Side-chain replacements in an antibody Fv directed at an archaeal HMA domain-containing protein

A methionine at the end of a helix, next to a histidine, is the landmark of the site considered here. The target is an archaeal HMA domain-containing protein, and the binder is an antibody Fv.

Target sequence: MLAAWAWEPELWLWNDYQKIKKLKIHMEVKKMKKKITVEGMHCASCATNIERSLKKISGVESAKVSMMTRKAIIEADEKVTDEELKKAVARAGYKAISIE

Starting Fv: VH: QVQLVQSGAEVRKPGASTKVSCKASGYTFTSSLYHWVRQAPGQGLEWMGIILDFPPFITYAQKLQGRVTMTRDTSTSTVYMELSSLRSEDTAVYYCARTSVSEDEDDSLSDYWGQGTLVTVSS VL: QSVLTQPSSVSGTPGQRVTISCSGSSSNIENEVINWYQQLPGTAPKLLIYGNSRRLSGVPDRFSGSKSGTSASLAISGLQSEDEADYYCAALDVNNFTEVFGGGTKLTVL

Here is the predicted structure of the unmutated complex.
Amino acid sequence: MLAAWAWEPELWLWNDYQKIKKLKIHMEVKKMKKKITVEGMHCASCATNIERSLKKISGVESAKVSMMTRKAIIEADEKVTDEELKKAVARAGYKAISIE
Amino acid sequence: QVQLVQSGAEVRKPGASTKVSCKASGYTFTSSLYHWVRQAPGQGLEWMGIILDFPPFITYAQKLQGRVTMTRDTSTSTVYMELSSLRSEDTAVYYCARTSVSEDEDDSLSDYWGQGTLVTVSS
Amino acid sequence: QSVLTQPSSVSGTPGQRVTISCSGSSSNIENEVINWYQQLPGTAPKLLIYGNSRRLSGVPDRFSGSKSGTSASLAISGLQSEDEADYYCAALDVNNFTEVFGGGTKLTVL
Repeated sequence: MLAAWAWEPELWLWNDYQKIKKLKIHMEVKKMKKKITVEGMHCASCATNIERSLKKISGVESAKVSMMTRKAIIEADEKVTDEELKKAVARAGYKAISIE
Repeated sequence: QVQLVQSGAEVRKPGASTKVSCKASGYTFTSSLYHWVRQAPGQGLEWMGIILDFPPFITYAQKLQGRVTMTRDTSTSTVYMELSSLRSEDTAVYYCARTSVSEDEDDSLSDYWGQGTLVTVSS
Repeated sequence: QSVLTQPSSVSGTPGQRVTISCSGSSSNIENEVINWYQQLPGTAPKLLIYGNSRRLSGVPDRFSGSKSGTSASLAISGLQSEDEADYYCAALDVNNFTEVFGGGTKLTVL
């Protein structure tokens, strides 16, 4: 099946194709999964505070924190950096020991 | 800095056509697309279709297929939306919107909307 | 075609956190990108959140988007009176740039 732009090939210059490709790539979401080990987590409200802080990061789609494992499981846009994750945990009053 | 200025309000009879213009002024981006969105009085938003600034790539909402035509004039930075066989339910404010990716180092996304064009279809 | 369901209205008081839900069939929300738009009274809509959770430049960080499974949500923390508006989720197919809007949610700040 031909894409809509393929039916007008005389209008497709290489530079113009690169412009539409750039726009498509910018709007696509490539997900990554991160696991954060958090120090000092002892209560259910701790987990909720950390989750909310992580979800405030532009590009974090979900965050689930387990008191039992003391880990936060993040699904996020690949543009989200480990430094942003560490800062969000710190804003909630805790410390990220490791991010993997 | 970037503005989208749309043509003025229109009154049309059922069965006629309308053509709304949307002119971009100010700084222009190299990777951008235009959306057309309409809003009937007191109702929500309805997506109508897209046209890319360049190259021409056009997709219409399935509901409007066959009645809508989107064109552009790159020399004047203007896009057009024409809707034919007008009915009373086509009475709405018609918006154009431009989504662009900056060529700057940060590749930031920007979003600009026209002021809207009221098209009234009445007998 | 995809249908996106939003509550017709939500309300909150200044300083509260409110959440606006957006749900659809598993095939449209799960595999598509969610955008969020704000429409202040008497004005054109504007994009707040794109790419499920990315905030447009200039949008306050008290606005956040999330997506899980077949639903998405917009959260507004520290609610302010100027947040009173209509909010629309939209599902975007990035391969052909088609977009479908939800029915909209009127947010009232009490």

All structures and binding effects described here are computed, and would have to be confirmed by experiment. Numbering is sequential along each chain and follows no antibody scheme. Binder residues are marked heavy-chain or light-chain, and unmarked residues belong to the target. Each candidate is compared with the parent, the best design up to that point.

In the starting model, the heavy-chain loops and light-chain CDR3 meet the helix bearing Ile20, Leu23, His26 and Met27, while light-chain CDR2 lies along Ser58 to Glu61.

1. With heavy-chain Pro55Phe and light-chain Gly51Lys, predicted binding goes up. The glycine only grazes the target, whereas the lysine lies against His26, Met27 and Val29 and hydrogen-bonds to the backbone of His26 and Glu28. Carbonyls exposed at a helix end are natural partners for its amine. The phenylalanine packs against Asp16 and Ile20, where proline merely brushes Trp12. Either replacement may contribute, and both are carried forward.

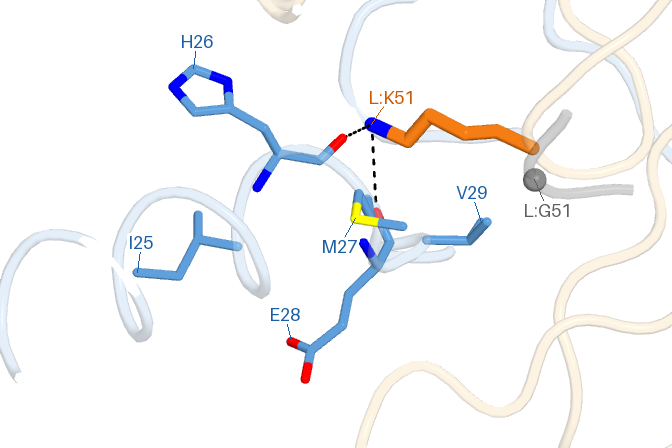
Light-chain Gly51Lys beside target His26 to Val29, with the old side chain gray, the new one orange and target residues blue. In every panel, a dashed line is a polar contact in that particular model; some don't hold up in repeat predictions, and the text doesn't count them.

2. With light-chain Ser53Ile and light-chain Arg54Asn installed, the Fv is predicted to be a far inferior binder. In the parent, the serine hydrogen-bonds to the Gly59 backbone and the arginine forms a salt bridge with Asp77. The candidate cannot be placed reliably on the target, so blaming the missing hydroxyl or charge is only an inference. The parent stands.

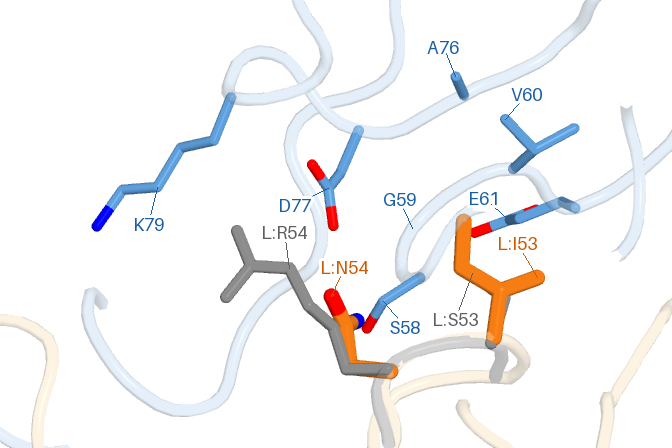
Light-chain Ser53Ile and Arg54Asn, laid onto the parent's pose, near target Gly59, Glu61 and Asp77.

3. If heavy-chain Phe54Met and light-chain Asn52Asp are applied, binding is expected to go down. Methionine gives up the ring's packing against Lys19, Ile20 and Leu23. Aspartate gains a salt bridge with Lys31, but trades the asparagine's hydrogen bond to Glu61 for a close approach of like charges. Either loss could be responsible, and neither replacement is kept.

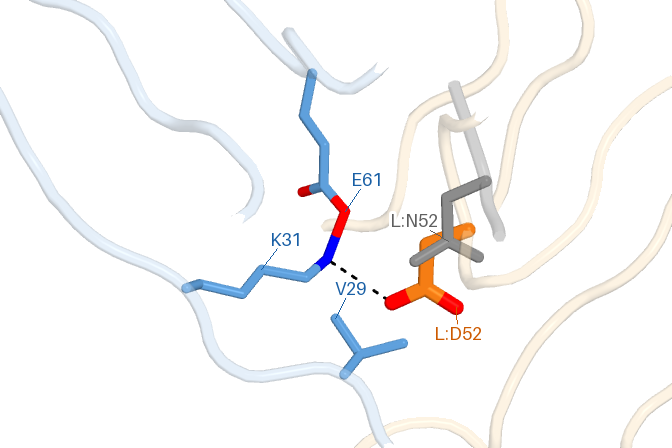
Light-chain Asn52Asp with target Val29, Lys31 and Glu61.

4. For the candidate carrying heavy-chain Asp106Ser and light-chain Lys51Gly, the computed verdict is an impaired binder. The aspartate hardly reaches Lys79, and the serine makes no lasting contact. The likelier cause is the return to glycine, which removes the lysine's packing and its hydrogen bonds to the His26 and Glu28 backbone. The parent is retained.

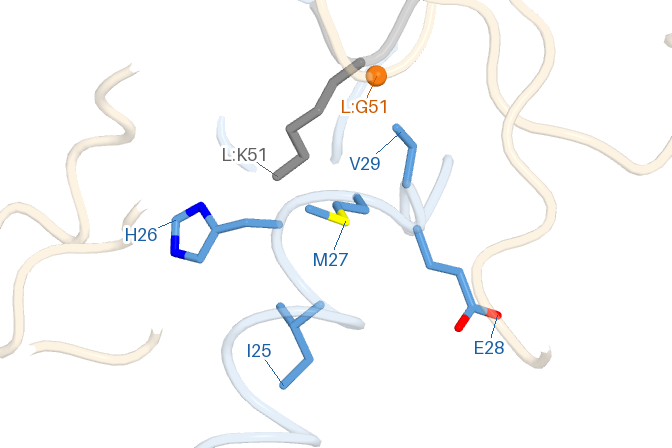
Light-chain Lys51Gly with target Ile25 to Val29.

5. The single replacement light-chain Phe97Tyr is modelled as destabilizing for binding. Phenylalanine rests against Leu23 and Lys24, but tyrosine keeps only Lys24, and light-chain Lys51 loses its hydrogen bond to His26. The added hydroxyl seems poorly suited to this largely nonpolar helix face, and phenylalanine stays.

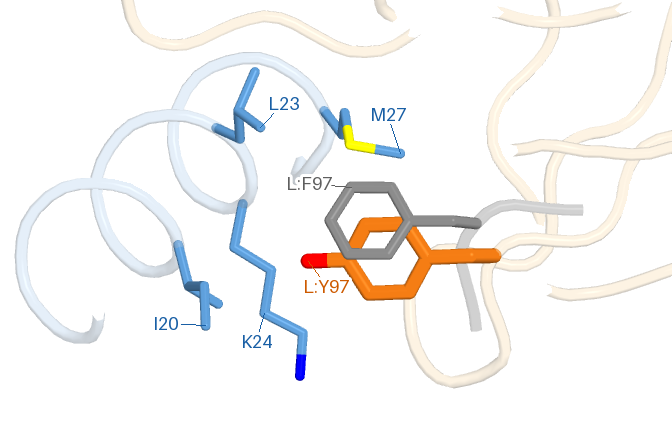
Light-chain Phe97Tyr with target Ile20, Leu23, Lys24 and Met27.

6. Owing to heavy-chain Phe55Ser and light-chain Val94Ile, the complex is predicted to strengthen. The contacts do not readily explain this: serine largely withdraws from Asp16 and Ile20, and isoleucine keeps Met27 and Glu28 while losing Lys24. Elsewhere, the backbone of heavy-chain Glu105 gains a hydrogen bond to Lys79. Both replacements enter the parent.

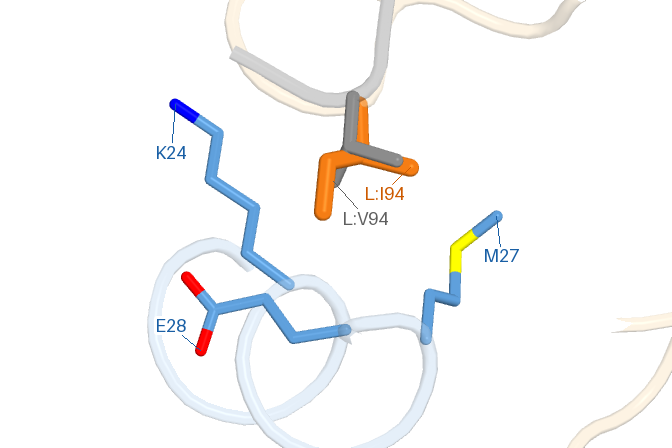
Light-chain Val94Ile with target Lys24, Met27 and Glu28.

7. With heavy-chain Ser31Glu, predicted binding stays about level. Serine skims Leu23, while glutamate skims Lys19 and Lys22 without forming a salt bridge. A complementary charge held so loosely probably adds little, and the parent is unchanged.

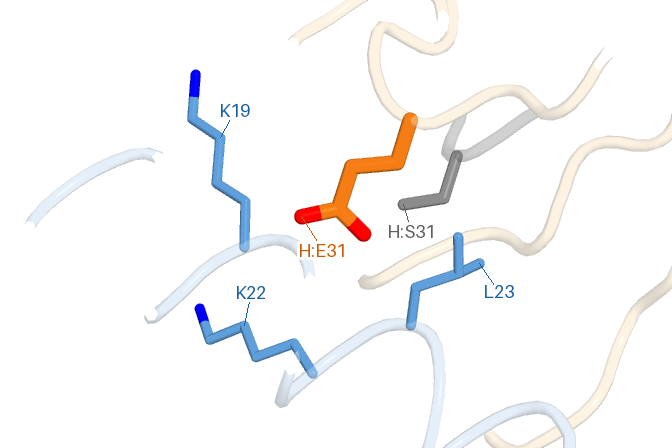
Heavy-chain Ser31Glu with target Lys19, Lys22 and Leu23.

8. With heavy-chain Leu109Tyr installed, the Fv is expected to prove a superior binder. The parent's leucine has no stable contact, whereas tyrosine packs against Met27 and hydrogen-bonds to its backbone. The longer, hydroxyl-tipped side chain appears to span a gap that leucine leaves open. Heavy-chain Val101 also gains contact with Met27, and the tyrosine is carried forward.

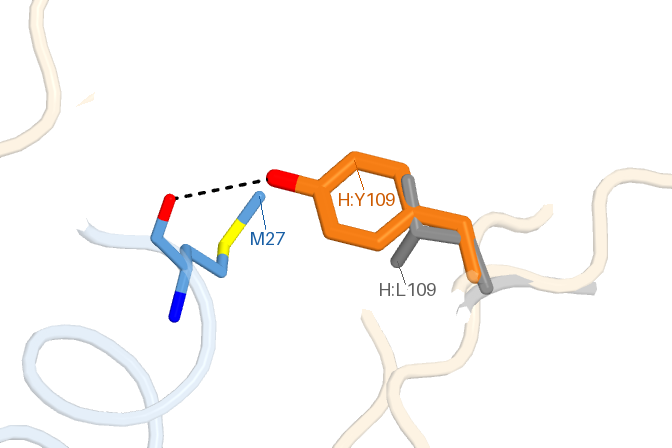
Heavy-chain Leu109Tyr with target Met27.

9. If heavy-chain Phe54Met and light-chain Arg55Asn are applied, computed binding falls. Methionine holds Lys19 and Leu23 but loses Ile20. The arginine hydrogen-bonds to the Lys56 backbone and engages Ser58, while the shorter asparagine keeps neither contact. The two effects cannot be separated, and the candidate is set aside.

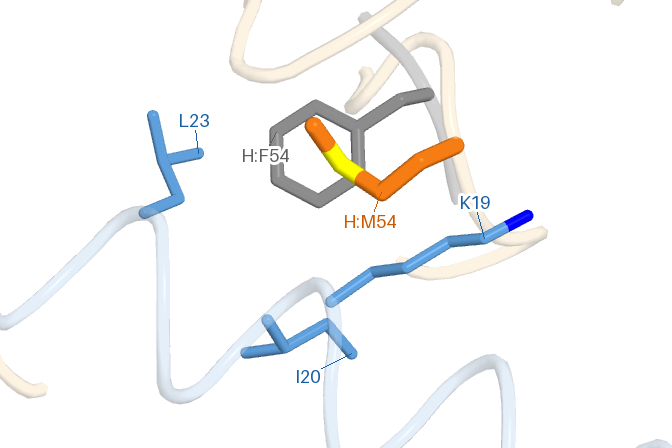
Heavy-chain Phe54Met with target Lys19, Ile20 and Leu23.

10. For light-chain Arg55Ser together with light-chain Ile94Val, the predicted verdict is an impaired binder. Valine retains the isoleucine's contacts with Lys24 and Met27 and adds Glu28. Serine, like asparagine before it, loses Lys56 and Ser58, which suggests that the reach of arginine matters here. The parent remains.

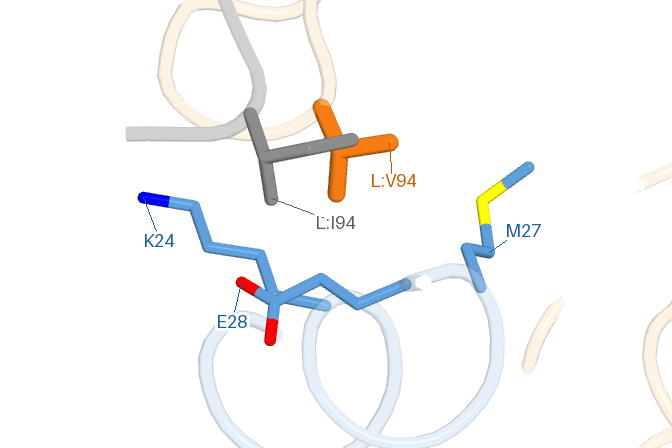
Light-chain Ile94Val with target Lys24, Met27 and Glu28.

11. The pair heavy-chain Asp106Tyr and light-chain Lys51Arg is modelled as strongly destabilizing for binding. Tyrosine settles against Lys79, which aspartate only grazes, and arginine preserves the lysine's contacts at the helix end. However, heavy-chain Glu105 and heavy-chain Asp107 lose their hydrogen bonds to Lys79 and His26, and heavy-chain Val101 leaves Met27. Added bulk at either position may displace heavy-chain CDR3, although the contacts only partly explain so large a drop. Neither replacement is kept.

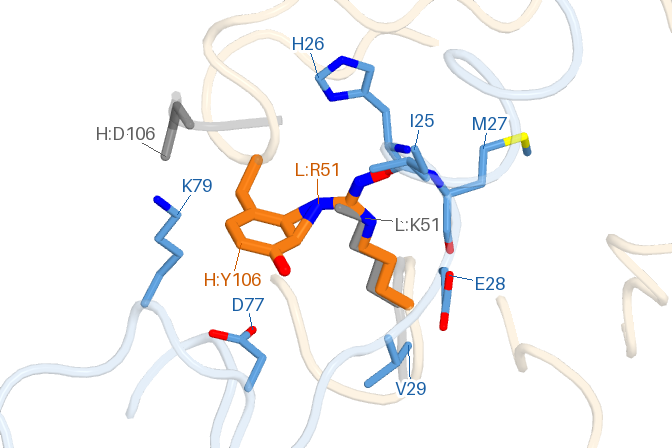
Light-chain Lys51Arg and heavy-chain Asp106Tyr with target His26, Met27, Val29 and Lys79.

12. Following heavy-chain Phe54Leu, the complex is predicted to hold about as before. The ring's packing against Lys19, Ile20 and Leu23 gives way to a hydrogen bond from the leucine backbone to Lys19, and heavy-chain Pro56 meets Asp16. These gains may offset the loss. The parent keeps its phenylalanine.

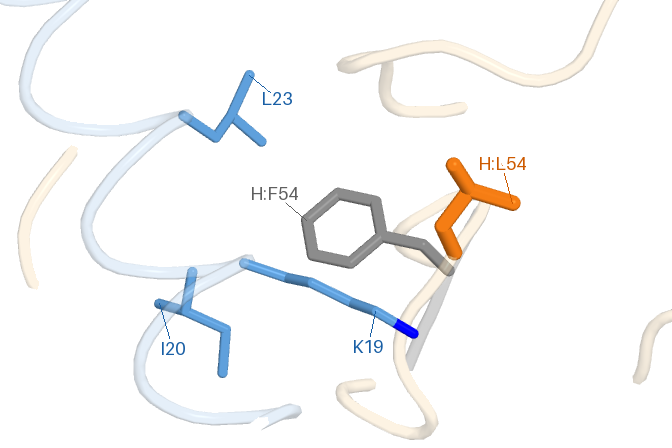
Heavy-chain Phe54Leu with target Lys19, Ile20 and Leu23.

13. With heavy-chain Asp107Gln and light-chain Ser53Tyr, predicted binding goes down sharply. Glutamine still touches His26 but lacks the aspartate's hydrogen bond. Tyrosine lies against Gly59 and Asp77, forfeiting the serine's hydrogen bonds to Gly59. As in candidate 2, a bulky residue may be unable to sit close to this backbone, though neither candidate isolates the effect. The parent stands.

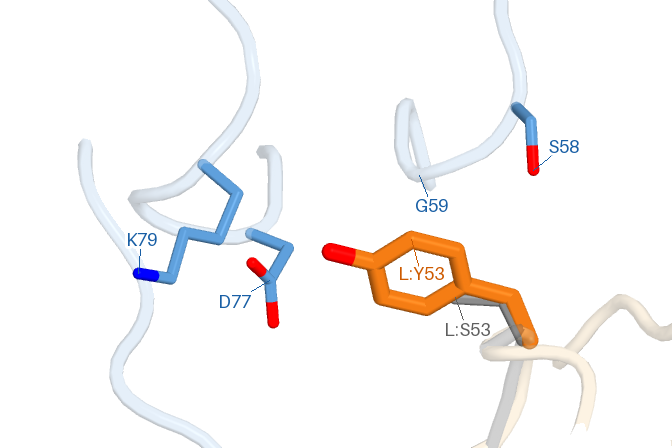
Light-chain Ser53Tyr, with the parent laid onto the new pose, near target Ser58, Gly59, Asp77 and Lys79.

14. With light-chain Leu92Ile and light-chain Ile94Val installed, the Fv is computed to be a roughly equivalent binder. The first replacement removes only a marginal contact with Met27, and valine covers Lys24 and Met27 as isoleucine does, adding Glu28. Either branched side chain seems adequate there. Neither replacement is adopted.

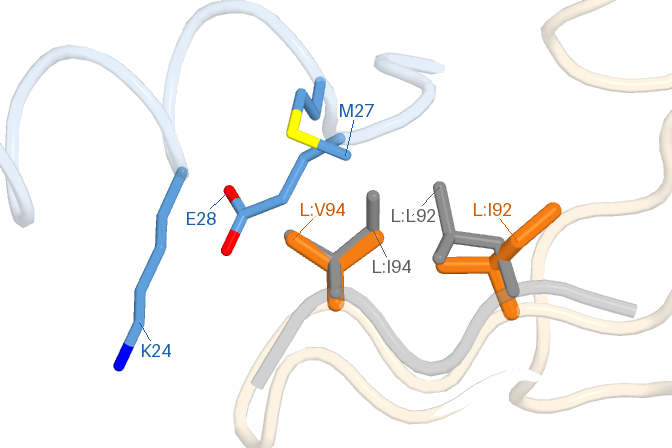
Light-chain Ile94Val and Leu92Ile with target Lys24, Met27 and Glu28.

15. If heavy-chain Ser31Glu and light-chain Val33Ile are applied, binding is expected to rise. Both positions remain at the fringe, the glutamate near Lys19 and Leu23 and the isoleucine near Met27 to Val29. The benefit may be indirect, since heavy-chain Glu103 gains a hydrogen bond to His26 and light-chain Arg54 meets Lys79. The glutamate alone makes little difference in candidate 7, which hints at the isoleucine or the combination, but the parent has since changed. Both are carried forward.

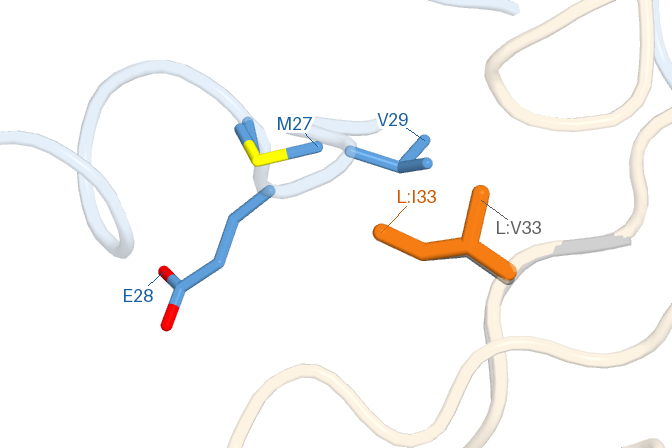
Light-chain Val33Ile with target Met27, Glu28 and Val29.

16. For heavy-chain Phe54Leu combined with heavy-chain Glu103Asp, the computed verdict is an impaired binder. Leucine again exchanges packing for a backbone hydrogen bond to Lys19, a trade tolerated in candidate 12. Suspicion therefore falls on aspartate, which is a methylene shorter than glutamate and loses both the Lys22 salt bridge and the His26 hydrogen bond. The parent is retained.

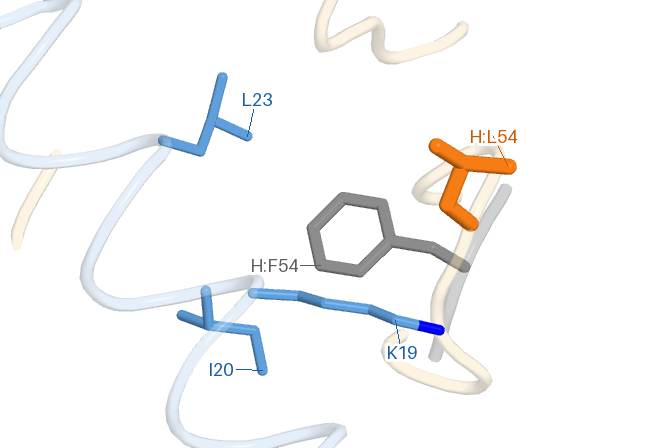
Heavy-chain Phe54Leu beside target Lys19, Ile20 and Leu23.

The best design overall is candidate 15, which is predicted to bind far better than the starting Fv. It carries heavy-chain Ser31Glu, Pro55Ser and Leu109Tyr, and light-chain Val33Ile, Gly51Lys and Val94Ile.

Final Fv: VH: QVQLVQSGAEVRKPGASTKVSCKASGYTFTESLYHWVRQAPGQGLEWMGIILDFSPFITYAQKLQGRVTMTRDTSTSTVYMELSSLRSEDTAVYYCARTSVSEDEDDSYSDYWGQGTLVTVSS VL: QSVLTQPSSVSGTPGQRVTISCSGSSSNIENEIINWYQQLPGTAPKLLIYKNSRRLSGVPDRFSGSKSGTSASLAISGLQSEDEADYYCAALDINNFTEVFGGGTKLTVL

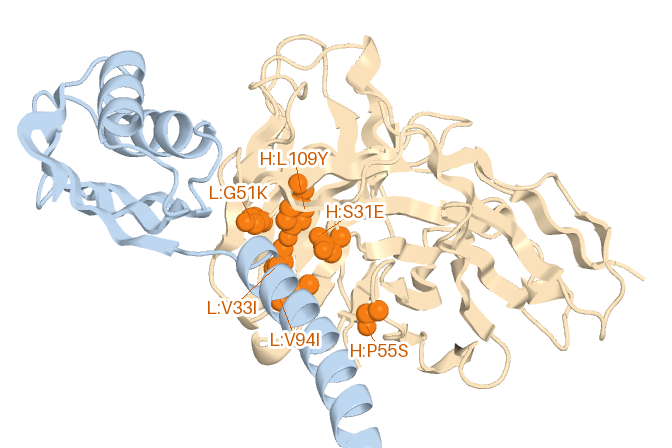
The whole final complex, with the target pale blue, the binder pale orange and side chains that differ from the start as orange spheres.

The predictions favor a binder that covers the helix face from Ile20 to Met27 with nonpolar side chains and offers hydrogen-bond donors to the backbone at its end. The clearest preferences, each from a single replacement, are tyrosine over leucine at heavy-chain 109 and phenylalanine over tyrosine at light-chain 97. Heavy-chain 54 accepts phenylalanine or leucine, and light-chain 94 isoleucine or valine.

Paired replacements point, less certainly, to lysine at light-chain 51 for the helix end, and to heavy-chain Glu103 and Asp107 around target Lys22 and His26. They also favor light-chain Asn52, Ser53, Arg54 and Arg55, which engage target Glu61, Gly59, Asp77 and Lys56 respectively. The predictions argue against bulk beside Gly59, a negative charge beside Glu61, glycine or arginine at light-chain 51, methionine at heavy-chain 54, and shortening the long charged side chains that reach the target.